# A helical minibinder against a Chitinibacteraceae DUF4142 protein

The surface covered by the starting binder comprised a partly hydrophobic helix, the loop after it, nearby charged side chains and part of an N-terminal helix. It belonged to a DUF4142 domain-containing protein from Chitinibacteraceae. All structures were modelled, so every effect on binding is a prediction rather than a measurement.

Target sequence: MACVLQDERGQLTWSTQMKHGIRISLLAAALVAGTALAAPTTGVTSTPPASVNKSGVGRADASFIEQAGAAGLAEVEAGRLALQKGSSEGVKQLANMLIDDHTKANERLNTVAALKNLSPPSEPGEANRKQLARLNGVSGKDFDEEFLKQQRAAHQEAIALFSKQAKSGKDPDLKKFAADTLPRLQAHLKHVEALQGGKHAGQ

Starting 72-residue binder: QYSDRMIDEMIARILKRLLRILMRLRERISKRSKDNKGNKGDNERARRMIDMMMDMVIRLLREANAAAAAAQ

Structure prediction before any mutation:
């Protein structure tokens, strides 16, 4: 049973120190409720969420966080789906590499975004979700072909996005993040193309 | 003595400094792992602990920023 004191203004009174102690103690629990929603945009560009614009960080930097964040979440989901449904060992090996590398990149992006008072998206974009649904609708060798097709396109887009941020971005932390990640994205694309080219090392 | 907004902003600045320190430590451990230096078990345990601390600091930072914005 908590007692609350009222002052002569009719307001509930708690010491300022108690308020801040409660805030600090409850920050982890309140973080889930306070997560900023960003509209995911892949290939559709005209309506970013207002919450991203309120951050006051440059629009290009905020757009990069949105696009890279949504794409990175989609890559982890696609990789997990490929572990379940992929038929070839090469696809499953690529899937593990994608999950590991994009999980690490997503964590680093989240850290850099926090330094900028921003949050990346919590879910893949609508276009990403449509592509994942298409992928989930095929199986066997058809799964492998669709997966590699989607991965090639996704990594070509990601390389363009990260190259632009590394060269033309204004924020030093996001430029470094983009530059550091770019070689891994290029390596992924080469793996995809090798698997698509039908080059066999034998089974 | 301080306003609620000023306290939340001070907390956010402290948390950002801590986050940058953790980022440097995380980078150092990643470099050690790439170079096959140190005990692998110790490097992995340190990485996990730093990642947990970074996640907690990020959550607290976002809460402090949300509280400061609400007080305006």
């Amino acid at each position: 049973m908590a007692c609350v004191l009222q002052d002569e203004r009719g307001q509930l009174t708690w010491s300022t120190q108690m308020k801040h102690g409660i805030r600090i103690s409850l920050l982890a629990a309140a973080l889930v409720a306070g997560t900023a929603l960003a509209a995911p945009t892949t290939g559709v560009t005209s309506t970013p969420p207002a919450s991203v614009n309120k951050s006051g960080v440059g629009r290009a930097d905020a757009s990069f966080i949105e696009q890279a964040g949504a794409a990175g979440l989609a890559e982890v989901e696609a990789g997990r789906l490929a572990l379940q449904k992929g038929s070839s060992e090469g696809v499953k090996q690529l899937a593990n590499m994608l999950i590991d590398d994009h999980t690490k990149a997503n964590e680093r992006l989240n850290t850099v975004a926090a330094l900028k008072n921003l949050s990346p998206p919590s879910e893949p974009g609508e276009a990403n979700r449509k592509q994942l649904a298409r992928l989930n609708g095929v199986s066997g060798k058809d799964f492998d072909e669709e997966f590699l097709k989607q991965q090639r396109a996704a990594h070509q887009e990601a390389i363009a996005l990260f190259s632009k941020q590394a060269k033309s971005g204004k924020d030093p932390d996001l430029k470094k993040f983009a530059a550091d990640t770019l070689p891994r994205l290029q390596a992924h694309l080469k793996h995809v193309e090798a698997l698509q080219g039908g080059k066999h090392a034998g089974q | 003595q301080y306003s609620d907004r000023m306290i939340d902003e001070m907390i956010a600045r402290i948390l950002k400094r801590l986050l940058r320190i953790l980022m440097r430590l995380r980078e150092r451990i990643s470099k050690r792992s790439k170079d096959n230096k140190g005990n692998k078990g110790d490097n992995e345990r340190a990485r996990r602990m730093i990642d947990m601390m970074m996640d907690m600091v990020i959550r607290l930072l976002r809460e402090a920023n949300a509280a400061a914005a609400a007080a305006q």

Each design was made from the best one so far, called the parent sequence. Residues are the binder's unless assigned to the target.

## Around the target's Glu107–Leu115 helix

The first design combined Ser30Glu in helix 1 with Asp55Arg and Ala64Thr in helix 2, all at positions without steady target contacts. The modelled interaction got stronger, and this became the parent sequence. The binder shifted, and Arg55 grazed target Glu107. Reversing the charge near that acid may have helped, although no replacement was tested alone.

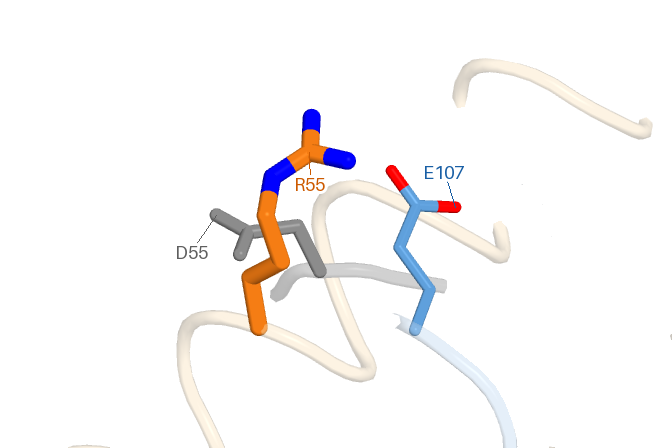
Asp55Arg beside target Glu107, with the old side chain gray, the new one orange and the target residue blue. Dashes in these pictures mark polar contacts in a single prediction; the description keeps to bonds found in a majority of the models.

Asp4Met, Arg62Trp and Gln72Glu came next. Asp4 had brushed target Thr16 and His20, Arg62 had hydrogen-bonded to target Asn110, Leu118 and Ser119, and Gln72 was free. Predicted binding was much weaker. In a shifted pose, Met4 rested on target His20 and Trp62 on target Pro48, Asn110 and Ser119, while Lys16 lost its bond to the target's Leu115 backbone. Packing probably could not replace the hydrogen bonds.

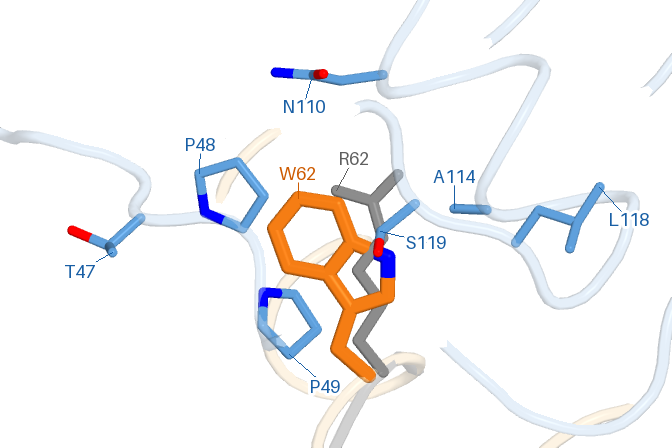
Arg62Trp near target Pro48, Asn110 and Ser119, with the old binder overlaid on the new pose.

Leu19Phe changed a helix 1 residue lying against target Thr111 and Leu115, and Leu60Ile changed one without a steady partner. The design was predicted to bind far more weakly. No reliable pose emerged, so crowding by the larger ring remained a conjecture.

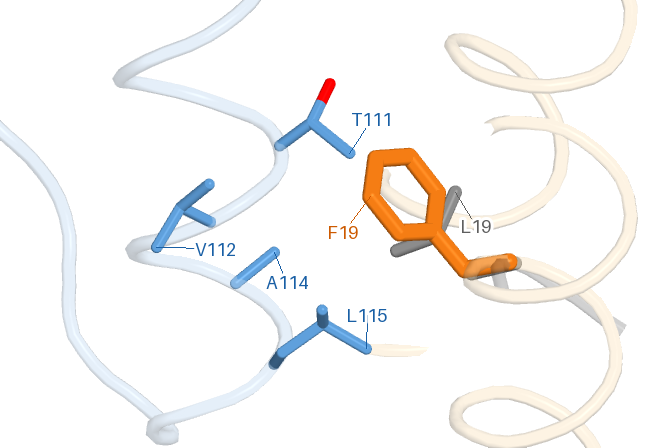
Leu19Phe laid onto the earlier pose, near target Thr111 and Leu115.

Another design carried Asp4Glu, Leu61Gln and Glu63Arg. Leu61 had packed against target Ala114, whereas Asp4 touched the target only lightly and Glu63 had no lasting contact. The modelled interaction got much weaker. Gln61 bonded to the target's Ala114 backbone, but the binder moved, Lys16 and Arg62 lost bonds to target Asn117 and Asn110 respectively, and Arg47 approached the like-charged target Lys104. A polar residue at 61 may have disturbed its neighbours' alignment.

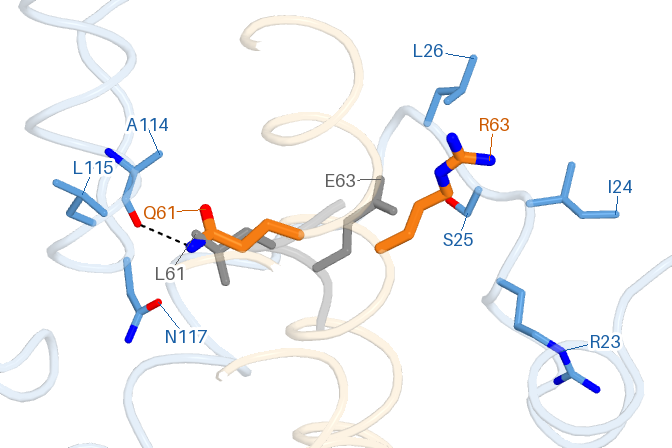
Leu61Gln and Glu63Arg with target Arg23, Ala114 and Asn117.

Asp4Glu recurred with Leu19Asp and Met54Ile; both Leu19 and Met54 had lain against target Thr111. Binding was predicted to be far weaker, and the binder could not be placed with confidence. Burying a carboxylate beside target Leu115 was a plausible cause.

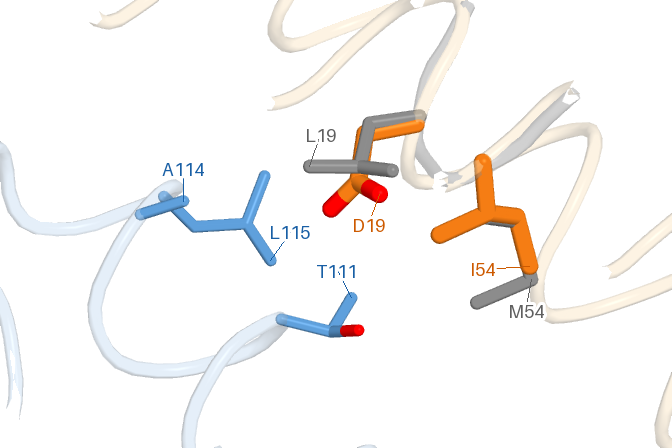
Leu19Asp and Met54Ile laid onto the earlier pose, near target Thr111, Ala114 and Leu115.

## The charged rim

Arg28Ala and Glu63Ala removed charged side chains that had no steady target partners. Predicted binding was about the same, and the parent sequence was kept. Although the pose shifted, neither alanine engaged the target, suggesting that these positions contributed little.

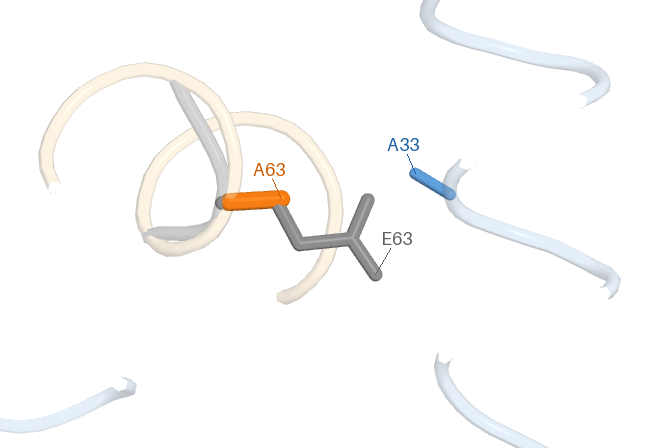
Glu63Ala near target Ala33, with the old binder overlaid on the new pose.

In helix 1, Ile11Thr altered an unengaged residue, while Arg20Ile altered one that leaned on target Leu115 and formed a salt bridge with target Asp173. The modelled interaction became far weaker. In the shifted pose, Thr11 grazed target Arg23 and Ile20 still met target Leu115. Losing the salt bridge probably outweighed any relief of repulsion from nearby target Lys116.

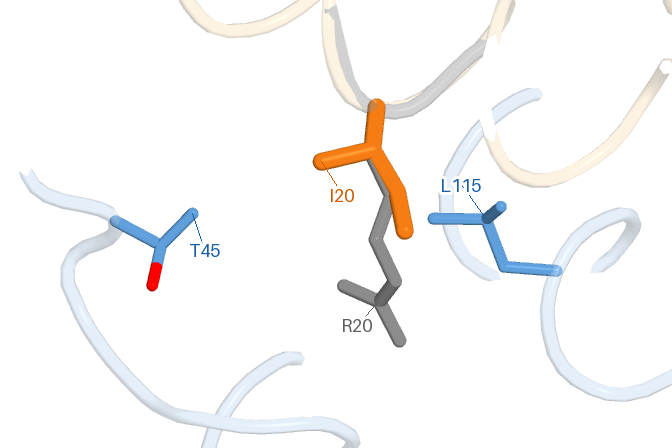
Arg20Ile near target Thr45 and Leu115, with the old binder overlaid on the new pose.

## Between the target helices

Met54Thr shortened a side chain touching target Thr111, and Leu60Val shortened one lacking a steady contact. This design was predicted to bind more tightly and became the parent sequence. Thr54 kept the contact, and Val60 reached target Leu26. As the binder shifted, Asp8, Met49 and Met53 gained target His20, Leu37 and Gly34 respectively, although Leu19 left target Thr111 and Arg62 lost its bond to the target's Asn110 backbone. The smaller side chains may have let the target's N-terminal helix settle closer.

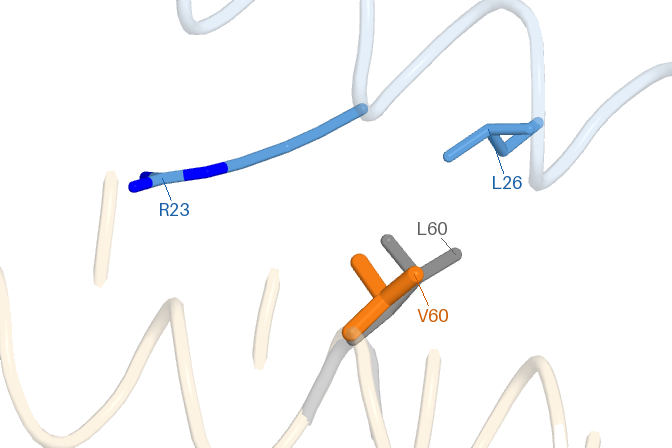
Leu60Val near target Arg23 and Leu26, with the old binder overlaid on the new pose.

Asp8Thr, Met49Ser and Ala67Glu followed. Asp8 had bonded to target His20 and Arg23, Met49 had covered target Leu37, and Ala67 had brushed target Arg23. The modelled interaction was essentially unchanged, and the parent sequence stayed. None of the new residues held a contact, and Met53 left target Gly34, so these peripheral interactions appeared dispensable.

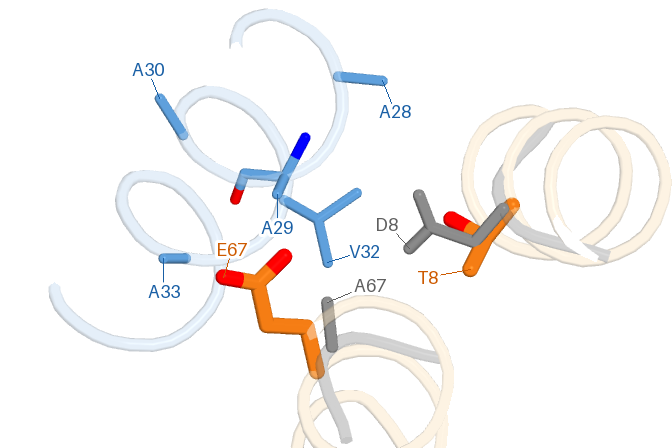
Asp8Thr and Ala67Glu with target Ala28, Val32 and Ala33, the old binder overlaid on the new pose.

The next design introduced Leu25Phe, Arg55Tyr and Val60Tyr. Leu25 had skimmed target Gly34, Arg55 now formed a salt bridge with target Glu107, and Val60 lay on target Leu26. Predicted binding weakened. Phe25 reached target Leu37 and Tyr60 engaged target Arg23 and Leu26, but Tyr55 had no partner, and several helix 1 contacts lapsed as the pose moved. The lost salt bridge or the bulk at 60 could have been responsible.

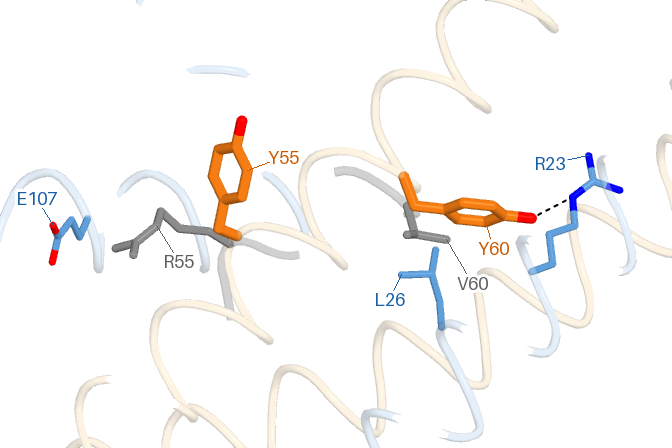
Val60Tyr and Arg55Tyr with target Arg23, Leu26 and Glu107.

## The target loop and neighbouring hydrophobic contacts

Arg62Trp again replaced the arginine bonded to the target loop, now alongside Glu9Arg at a free position and Ala67Gln near target Arg23. The design was predicted to bind more weakly. Trp62 packed broadly and kept the bond to the target's Leu118 backbone, and Gln67 bonded to target Arg23. However, bonds to target Asn110 and Ser119 disappeared, as did that of Lys16 to target Leu115, again suggesting that arginine suited this polar site.

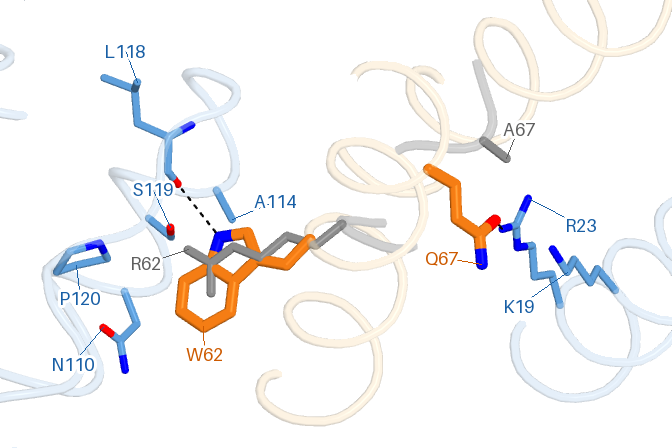
Arg62Trp and Ala67Gln with target Arg23, Asn110, Leu118 and Ser119.

Ile11Pro, Leu18Phe and Leu19Trp changed helix 1 residues resting on target His20, Leu31 and Leu115 respectively. The modelled interaction got much weaker, with no dependable pose. Proline may have distorted the helix, or the aromatic rings may have overfilled the interface.

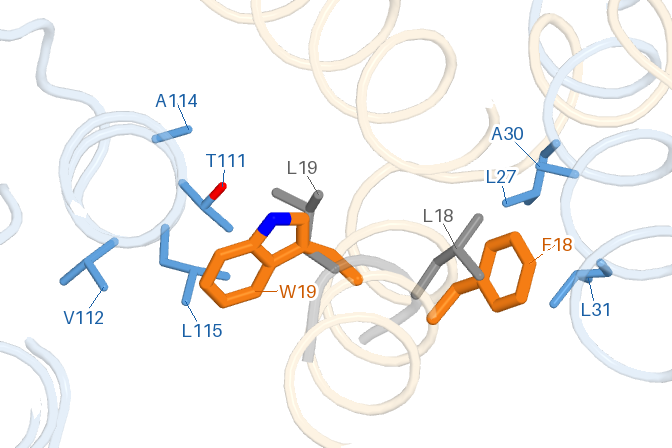
Leu18Phe and Leu19Trp laid onto the earlier pose, near target Leu31, Thr111 and Leu115.

Ile14Val and Leu25Ile affected a contact with target Leu27 and a glancing one with target Gly34. Predicted binding hardly changed, and neither replacement was retained. Ile25 had no partner and Leu18 left target Leu31, but Val14 still met target Leu27, where a smaller hydrophobic residue apparently sufficed.

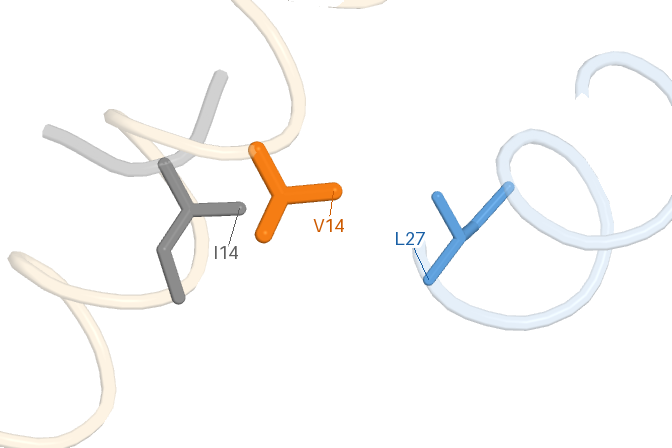
Ile14Val beside target Leu27.

Arg28Leu, at a residue grazing target Thr42, was paired with Ile58Tyr, at one seated against target Asn110, Thr111 and Ala114. The design was predicted to bind far more weakly. Leu28 made no steady contact, Tyr58 lost target Thr111, and Lys16 lost its bond to the target's Leu115 backbone. Tyrosine was probably too large for this close meeting of helices.

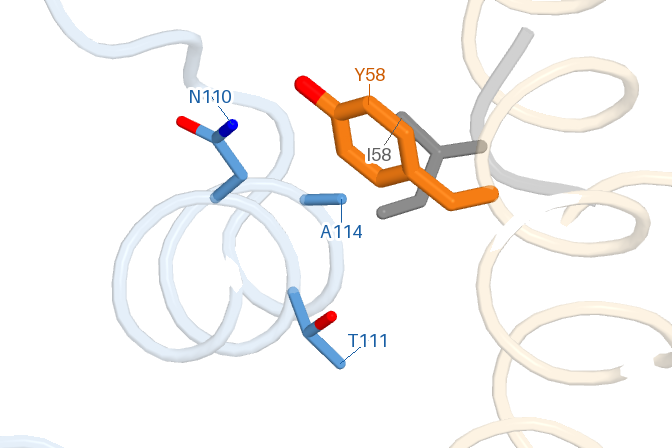
Ile58Tyr with target Asn110, Thr111 and Ala114.

## The ends of binder helix 1

Ile7Val trimmed a residue lying on target His20, and Arg28Ser one just reaching target Thr42. The modelled interaction stayed about as strong, leaving the parent sequence in place. Both contacts vanished, as did that of Met53 with target Gly34, implying that they added little.

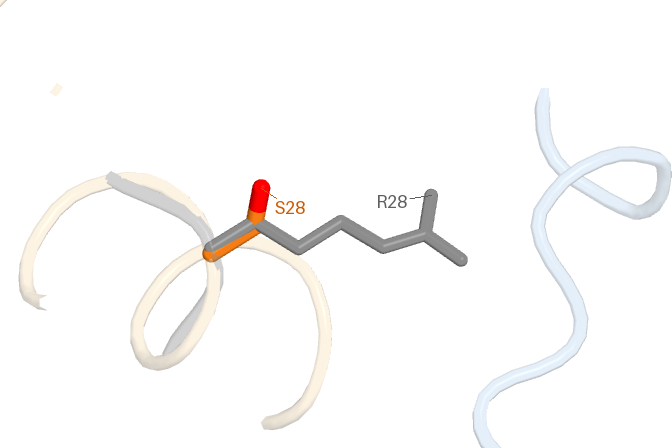
Arg28Ser, with the old binder overlaid on the new pose and no target residue close enough to draw.

Ile7Met, Met10Ser and Leu25Met altered, respectively, a residue on target His20, a free one and one skimming target Gly34. Predicted binding was similar, and the replacements were not carried forward. Met7 kept its contact, while Met25 took over target Leu37 from Met49, perhaps an even exchange.

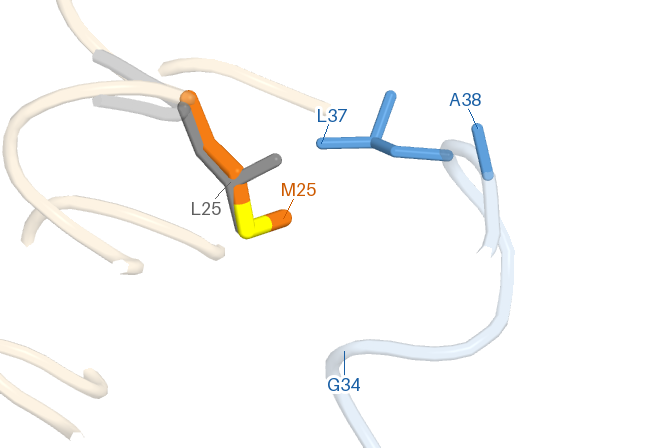
Leu25Met with target Gly34, Leu37 and Ala38.

## The interface as a whole

The best design carried Ser30Glu, Met54Thr, Asp55Arg, Leu60Val and Ala64Thr. It had a confidently modelled interface and was predicted to bind far more tightly than the starting binder.

Final sequence: QYSDRMIDEMIARILKRLLRILMRLRERIEKRSKDNKGNKGDNERARRMIDMMTRMVIRVLRETNAAAAAAQ

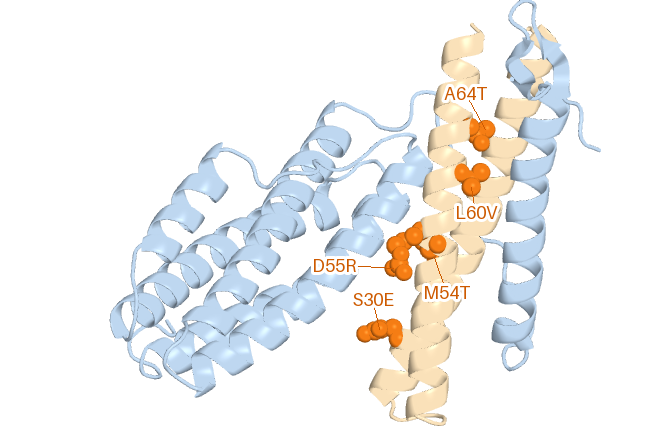
The final complex, with the target pale blue, the binder pale orange and side chains differing from the start as orange spheres.

The predictions favored a compact, nonaromatic core of Leu19, Met23, Thr54, Ile58 and Leu61 against target Thr111, Ala114 and Leu115. Around it, they favored long basic side chains: Lys16 and Arg62 for hydrogen bonds to the target's helix end and loop, and Arg20 and Arg55 for salt bridges with target Asp173 and Glu107. A small hydrophobic residue at 60 appeared to suit target Leu26, while positions 7, 8, 14, 25, 28 and 49 tolerated change.

The predictions argued against aromatic residues at 19, 58 and 62, an acid at 19, a polar residue at 61, and removal of the Arg20 or Arg55 salt bridges. Because replacements always came in groups, each of these preferences remained an inference.